Interviewer: What chemical problem does this site pose for a binder?

Designer: The target, a eukaryotic ADF-H domain-containing protein, presents a largely helical surface where charged and nonpolar side chains lie close together. Our nanobody has to cover it while compensating for the water those charges lose. All structures and outcomes here are computational estimates, and none has been measured.

Interviewer: The target sequence is: MASGVALTDECLNVYLDLQSKKKYRYILYKLSDDFKEIVVDFAAPRDDSEDVKEAYDEFCGKLFAAENAGQGRYGVFDVHYQVDSRELDKVVFITWVTDSLPIKQKMLYASSNKALRAKMTGIHTEIQCNDASDLKLENVIAKCRQKSYE

The starting nanobody is: EVQLVESGGGLVQPGGSLRLSCAASGFNIRYYRMSWVRQAPGKGLEWIGRIEWLGDTDYNPSLKSLVTISRDNSKNTLYLQMNSLRAEDTATYYCARDDNGFAPRSGAGFAYWGQGTTVTVSS

Predicted structure:
Amino acid sequence: MASGVALTDECLNVYLDLQSKKKYRYILYKLSDDFKEIVVDFAAPRDDSEDVKEAYDEFCGKLFAAENAGQGRYGVFDVHYQVDSRELDKVVFITWVTDSLPIKQKMLYASSNKALRAKMTGIHTEIQCNDASDLKLENVIAKCRQKSYE
Amino acid sequence: EVQLVESGGGLVQPGGSLRLSCAASGFNIRYYRMSWVRQAPGKGLEWIGRIEWLGDTDYNPSLKSLVTISRDNSKNTLYLQMNSLRAEDTATYYCARDDNGFAPRSGAGFAYWGQGTTVTVSS
Repeated sequence: MASGVALTDECLNVYLDLQSKKKYRYILYKLSDDFKEIVVDFAAPRDDSEDVKEAYDEFCGKLFAAENAGQGRYGVFDVHYQVDSRELDKVVFITWVTDSLPIKQKMLYASSNKALRAKMTGIHTEIQCNDASDLKLENVIAKCRQKSYE
Repeated sequence: EVQLVESGGGLVQPGGSLRLSCAASGFNIRYYRMSWVRQAPGKGLEWIGRIEWLGDTDYNPSLKSLVTISRDNSKNTLYLQMNSLRAEDTATYYCARDDNGFAPRSGAGFAYWGQGTTVTVSS
């Protein structure tokens, strides 16, 4: 489990830049080619002039490119949405592991989840995404809203 | 080996409807944004709209009320439904693969296109 897959210092530093300093809109993490580490795949700079929907579409496009390459991903996205007249920002953790992936990929992403998650304070909602419908922004927002009332 | 083959074009009366199909082979449309583009005789390319990985669509504002893009991933096929057709909708219609760039919507710089299917709107 955690003993078999290590986190790089960059993974945690980039996460803190998103969570605390609001430097990034989203981050993607992947397993290294030798399956020994979780590494940063991409970190999207925050652009407050950009529609969150556009950033989320880019995020999803990268997830689908990973699936096309037979790979999973972990994602962290700072979701912006409105409840009544209030603007809210919630950091979500997404595991992207679909049925089309090789079994080794599925097992390694599933077993490495806890190690990565344990070091990420400030995650509001964790979502396991196995298919395109799980990624719909409206569904992600609905889960954020549900968690907020609990 | 990427191929896109449009079909369903033909002659239609003004006010009529038509559904075009785009059969894809050599790739899985699930992993790409797909667009429809048209070219009227003697005119430049006009982007109609796109459908992305999650099924959300985005349309040229001037055409939004007339068109609907859909797809069937199990048949690897993209569709364009057109309604209330007018003479100015006479054009060759192309489907195109919008490679997975992360830039904003781009114009007609797509790498893969079909040969097109011709729609003629005439009495």

Numbering runs sequentially along each chain, not by an antibody scheme. What does the binder substitution Y31W do?

Designer: Y31 lies in CDR1, with unknown contacts because the starting nanobody cannot be placed reliably on the target. The mutant ranks worse. Its placement is also uncertain, so contacts cannot explain why.

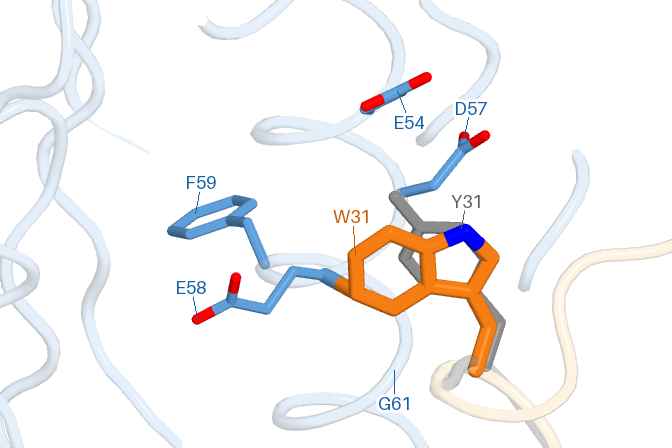
Y31W near target E54, D57, E58 and G61, with the old binder laid onto the new pose, the old side chain gray, the new one orange and target residues blue. The close-ups each come from a single predicted structure, whose polar contacts are dashed; a bond that most other predictions lack is treated as absent in the text.

Interviewer: What about Y31L and Y32Q in CDR1, with R105Y in CDR3?

Designer: Again, the old residues have no assignable partners. Together the substitutions are expected to hurt. No dependable pose emerges, and the start remains the parent sequence.

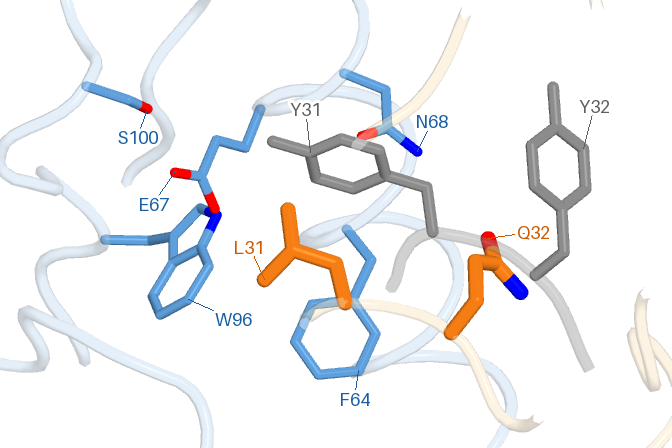
Y31L and Y32Q beside target F64, E67, N68 and W96.

Interviewer: And F102K?

Designer: This swaps a CDR3 aromatic ring of unknown contacts for a flexible, positive side chain. It ranks far better and becomes the parent sequence. The binder now has a credible pose, yet K102 holds no consistent target contact. A positive charge may suit this acidic surface, but the contacts do not establish that.

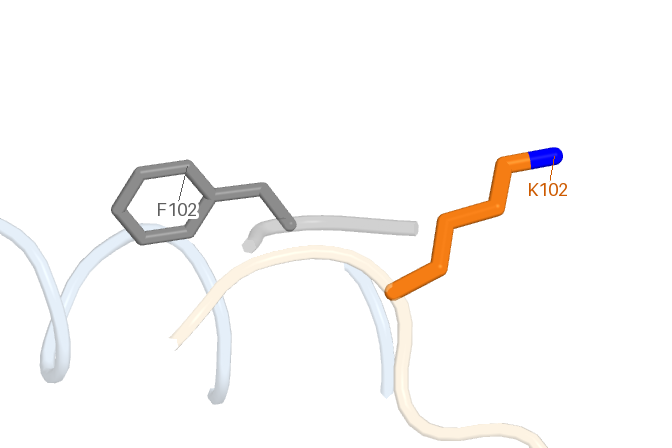
F102K, with the old binder laid onto the new pose and no target residue near enough to draw.

Interviewer: How do G101F and G107P fare on that background?

Designer: Neither CDR3 glycine touches the target steadily. Replacing both is a large predicted loss, and the pose becomes uncertain. Glycine allows backbone shapes that other residues, especially proline, resist, so the loop may be distorted, though neither substitution can be blamed alone.

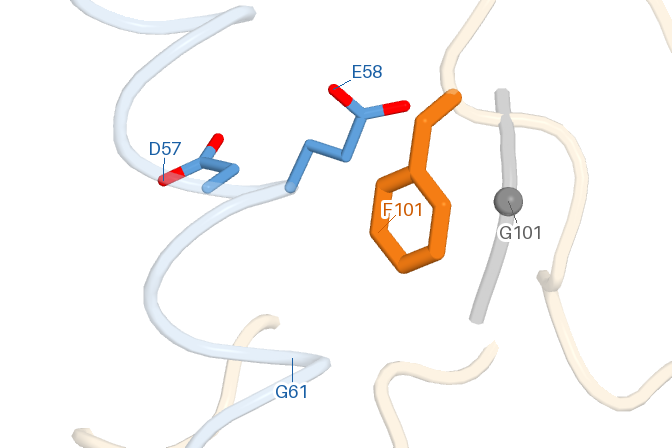
G101F near target D57, E58 and G61.

Interviewer: What happens with N28D, W53F and D98Q?

Designer: W53 in CDR2 rests against target D57, G61 and F64, while N28 in CDR1 and D98 in CDR3 have no regular target partners. The mutant is far inferior by the score and cannot be placed reliably. A smaller ring might cover the helix less well, but the two charge changes could also matter.

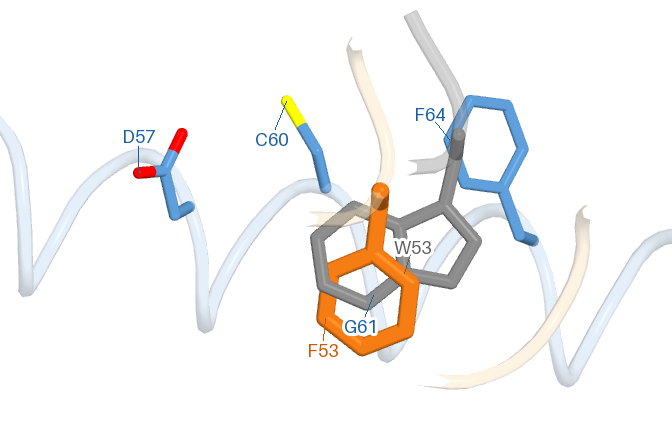
W53F beside target D57, C60, G61 and F64.

Interviewer: And R30G, Y31V and L54G?

Designer: All three old residues touch target F64. In CDR1, R30 also forms a salt bridge with target E67, and Y31 lies against target E67 and N68. L54 in CDR2 meets target A132, L135 and K136, with a backbone hydrogen bond to that lysine. This mutant ranks far worse, with no trustworthy pose, probably because so much packing surface disappears at once.

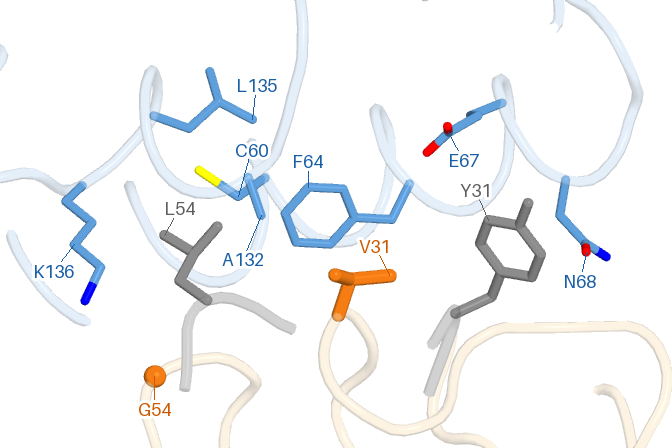
L54G and Y31V with target F64, E67, N68, A132, L135 and K136.

Interviewer: What do Y32T, W53Y and D56Q do together?

Designer: Y32 only grazes target N68, and W53 sits on the helix. D56 in CDR2 pairs with target K53 and K136, though it is near the like-charged target E138. The combination is expected to hurt badly, and its placement is unresolved. Losing salt bridges while shrinking the ring is a plausible cause.

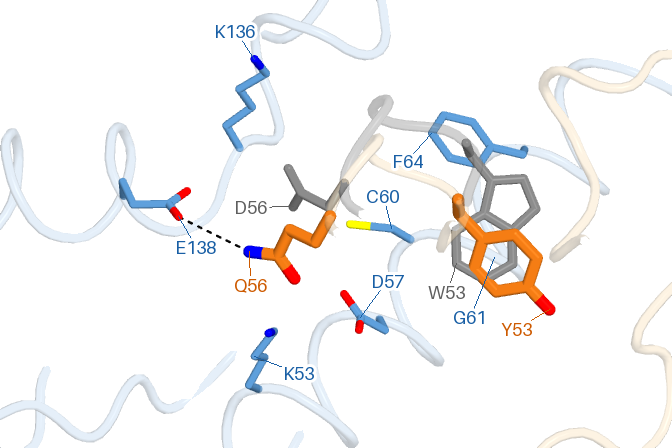
W53Y and D56Q among target K53, D57, F64, K136 and E138.

Interviewer: How about R30H alone?

Designer: R30 leans on target F64 and pairs with target E67. Histidine is inferior by the score. It keeps the packing but loses the salt bridge, presumably because it is shorter and mostly neutral. Binder K102 now touches target E58, apparently without making up the difference.

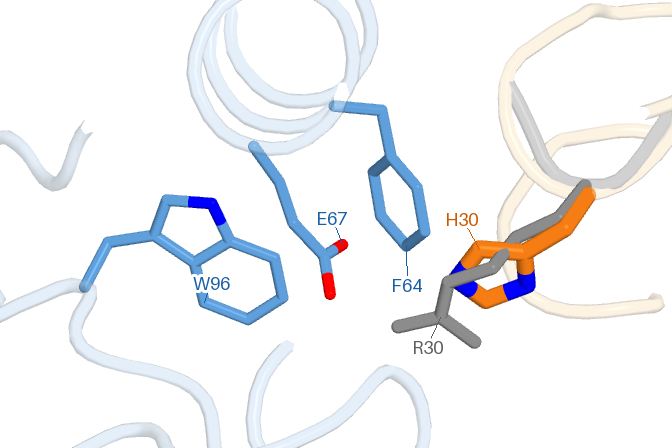
R30H near target F64, E67 and W96.

Interviewer: What about G55E in CDR2, with N100I and G101F in CDR3?

Designer: N100 brushes target G61, and neither glycine has a steady target contact. The result is a predicted gain, so all three enter the parent sequence. F101 lies against target G61 and K62, while E55 and I100 find no lasting partners. Elsewhere, binder K102 meets target E58, and binder D56 approaches the like-charged target D57.

The ring may cover helix surface that the target's glycine leaves exposed, although its effect is not isolated. This also casts suspicion on G107P in the earlier pairing with G101F.

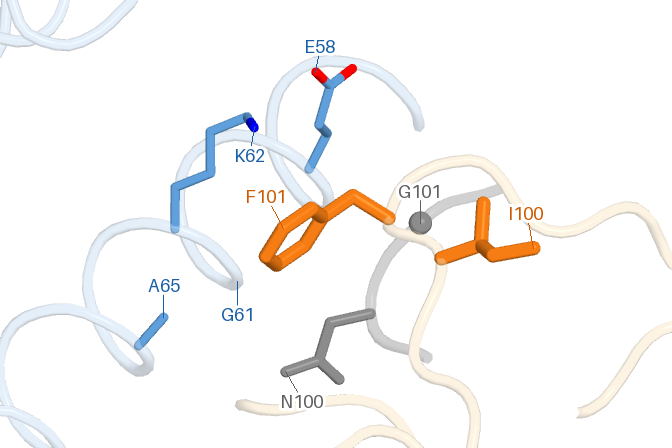
G101F and N100I beside target E58, G61, K62 and A65.

Interviewer: What does W53F do by itself in this parent sequence?

Designer: W53 still contacts target D57, G61 and F64. Phenylalanine ranks far worse. It touches target C60, G61 and F64 but leaves D57, while binder F101 and K102 lose their packing against target K62 and E58, respectively. Tryptophan's larger ring system seems to help seat CDR3 as well.

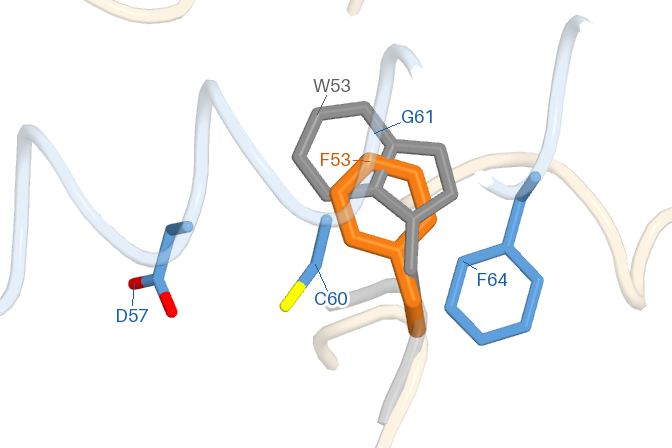
W53F with target D57, C60, G61 and F64.

Interviewer: And W53Y with R105K?

Designer: Alongside the helix contacts of W53, R105 makes a salt bridge with target E54. Changing both is expected to hurt. Y53 retains target G61 and F64 but not D57, K105 has no stable partner, and K102 no longer packs against target E58. Keeping a ring and a positive charge may be insufficient when their shape and reach change.

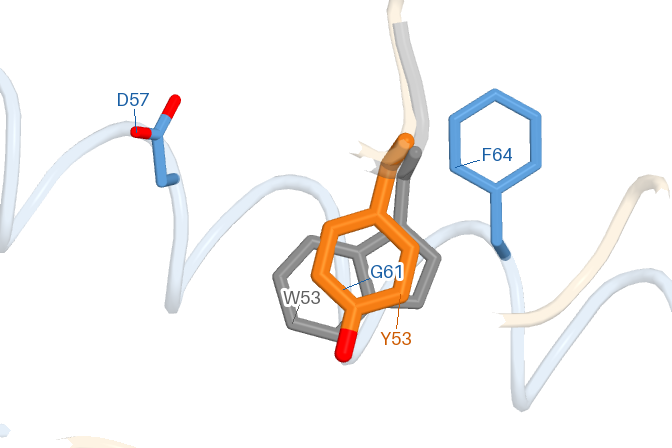
W53Y near target D57, G61 and F64.

Interviewer: How does the mutant with Y31R, W53Y and K102N compare?

Designer: Y31 and W53 both adjoin target F64, and K102 in this parent sequence forms salt bridges with target E50 and E58. The predicted loss is large, leaving no reliable pose. Disturbing aromatic packing and charge pairing across all three loops is a likely reason.

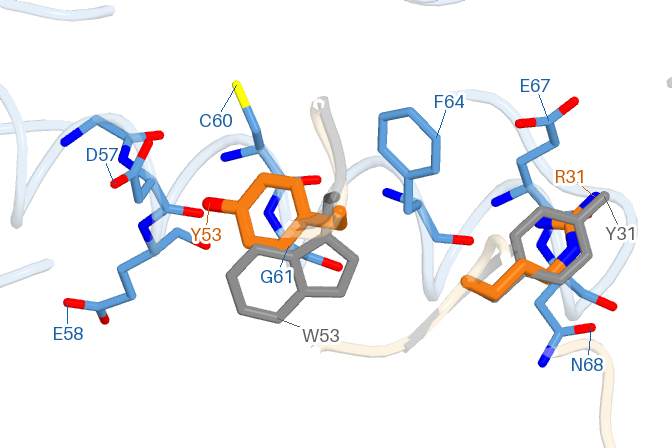
Y31R and W53Y near target D57, G61, F64, E67 and N68, with the mutant laid onto the earlier design's pose.

Interviewer: What about E52Q, D56W and F101N?

Designer: E52 in CDR2 presses against target D57 despite their shared charge. Binder D56 is also near that acid and pairs with target K53, while F101 covers target G61 and K62. The mutant is far inferior by the score.

Q52 still touches target D57, and W56 lies against target K53 and D57 without a salt bridge. N101 has no steady contact. Also gone are the L54 hydrogen bond to target K136 and the K102 salt bridge to target E58. These losses probably outweigh any relief from repulsion.

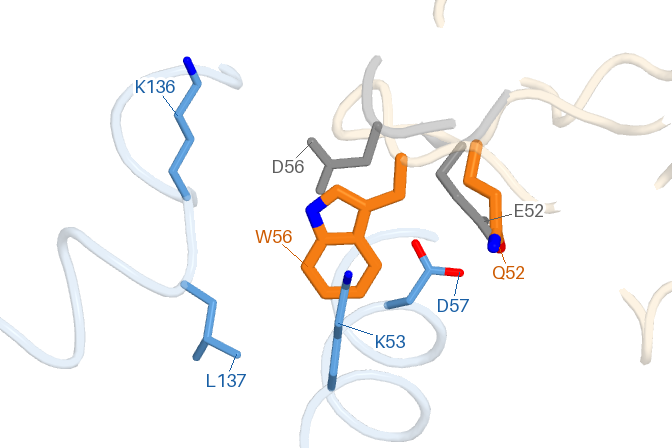
D56W and E52Q beside target K53, D57, K136 and L137.

Interviewer: And Y31V on its own?

Designer: Y31 spans target F64, E67 and N68. Valine is expected to hurt greatly, and the binder can no longer be placed with confidence. A short, branched side chain probably cannot cover that patch. Bulk alone seems insufficient too, since tryptophan ranks worse in the starting background.

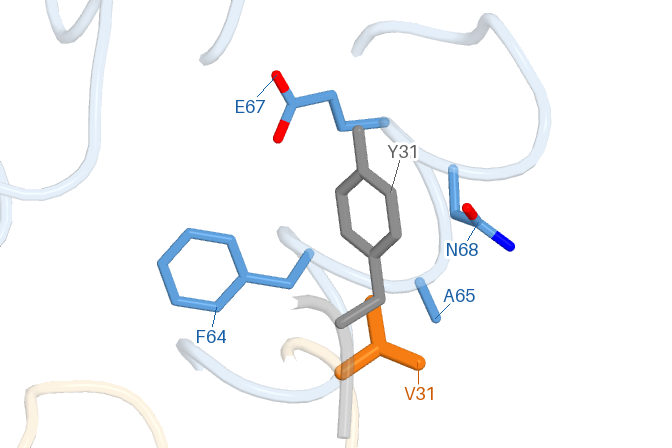
Y31V with target F64, A65, E67 and N68.

Interviewer: What happens with E52N and E55G?

Designer: E52 puts a negative charge against target D57, and E55, which reverts to glycine, has no regular partner. This mutant is far superior by the score and becomes the parent sequence. N52 hydrogen-bonds to target D57, binder R33 in CDR1 gains a salt bridge to the same acid, and binder D56 no longer crowds it. G55 lightly touches target K136. Turning repulsion into complementary pairing is the likely explanation, though the restored glycine may contribute.

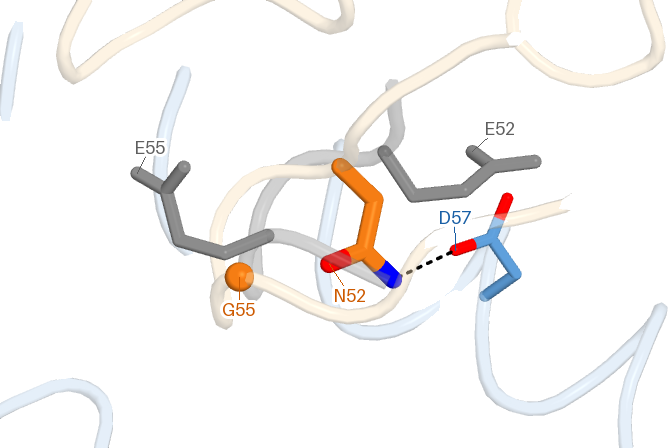
E52N and E55G near target D57.

Interviewer: And I100N with F101L?

Designer: I100 has no consistent target contact, while F101 rests on target G61 and K62. The pair ranks better and is carried forward. The restored N100 also lacks a steady partner, but L101 reaches target E58 as well as G61 and K62. Leucine may fit the helix more closely than a flat ring, although the substitutions are not separated.

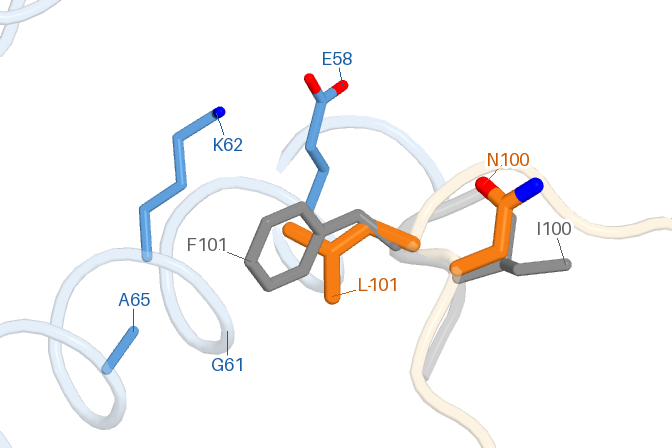
F101L and I100N beside target E58, G61, K62 and A65.

Interviewer: Which design ranks best overall?

Designer: That one, which ranks far better than the start and has a confidently predicted interface. Its net substitutions are E52N, G101L and F102K, giving: EVQLVESGGGLVQPGGSLRLSCAASGFNIRYYRMSWVRQAPGKGLEWIGRINWLGDTDYNPSLKSLVTISRDNSKNTLYLQMNSLRAEDTATYYCARDDNLKAPRSGAGFAYWGQGTTVTVSS

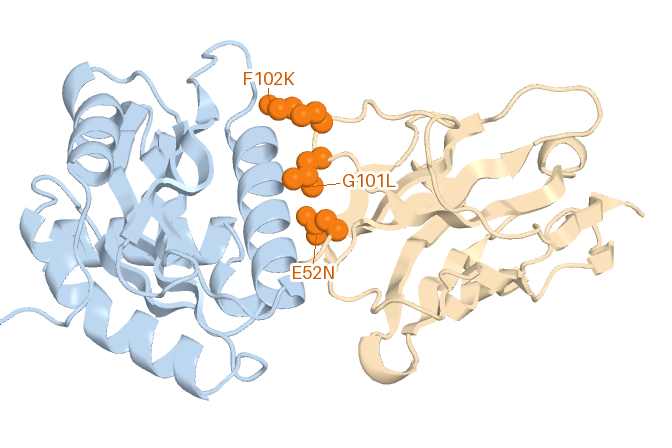
The whole final complex, with the target pale blue, the binder pale orange and side chains that differ from the start as orange spheres.

Interviewer: What does this target want from a binder?

Designer: The predictions favor surrounding target F64 with binder tyrosine at 31, tryptophan at 53 and leucine at 54, with another nonpolar side chain, leucine at 101, over target G61. Around that core they favor complementary charges: binder R30 with target E67 and D131, R33 with target D57, K102 with target E58, R105 with target E54, and D56 with target K136. At binder position 52, they favor a small, neutral hydrogen-bond donor facing target D57.

They argue against an acid at 52, smaller rings at 53, valine or tryptophan at 31, and substitutions that give up the surrounding salt bridges.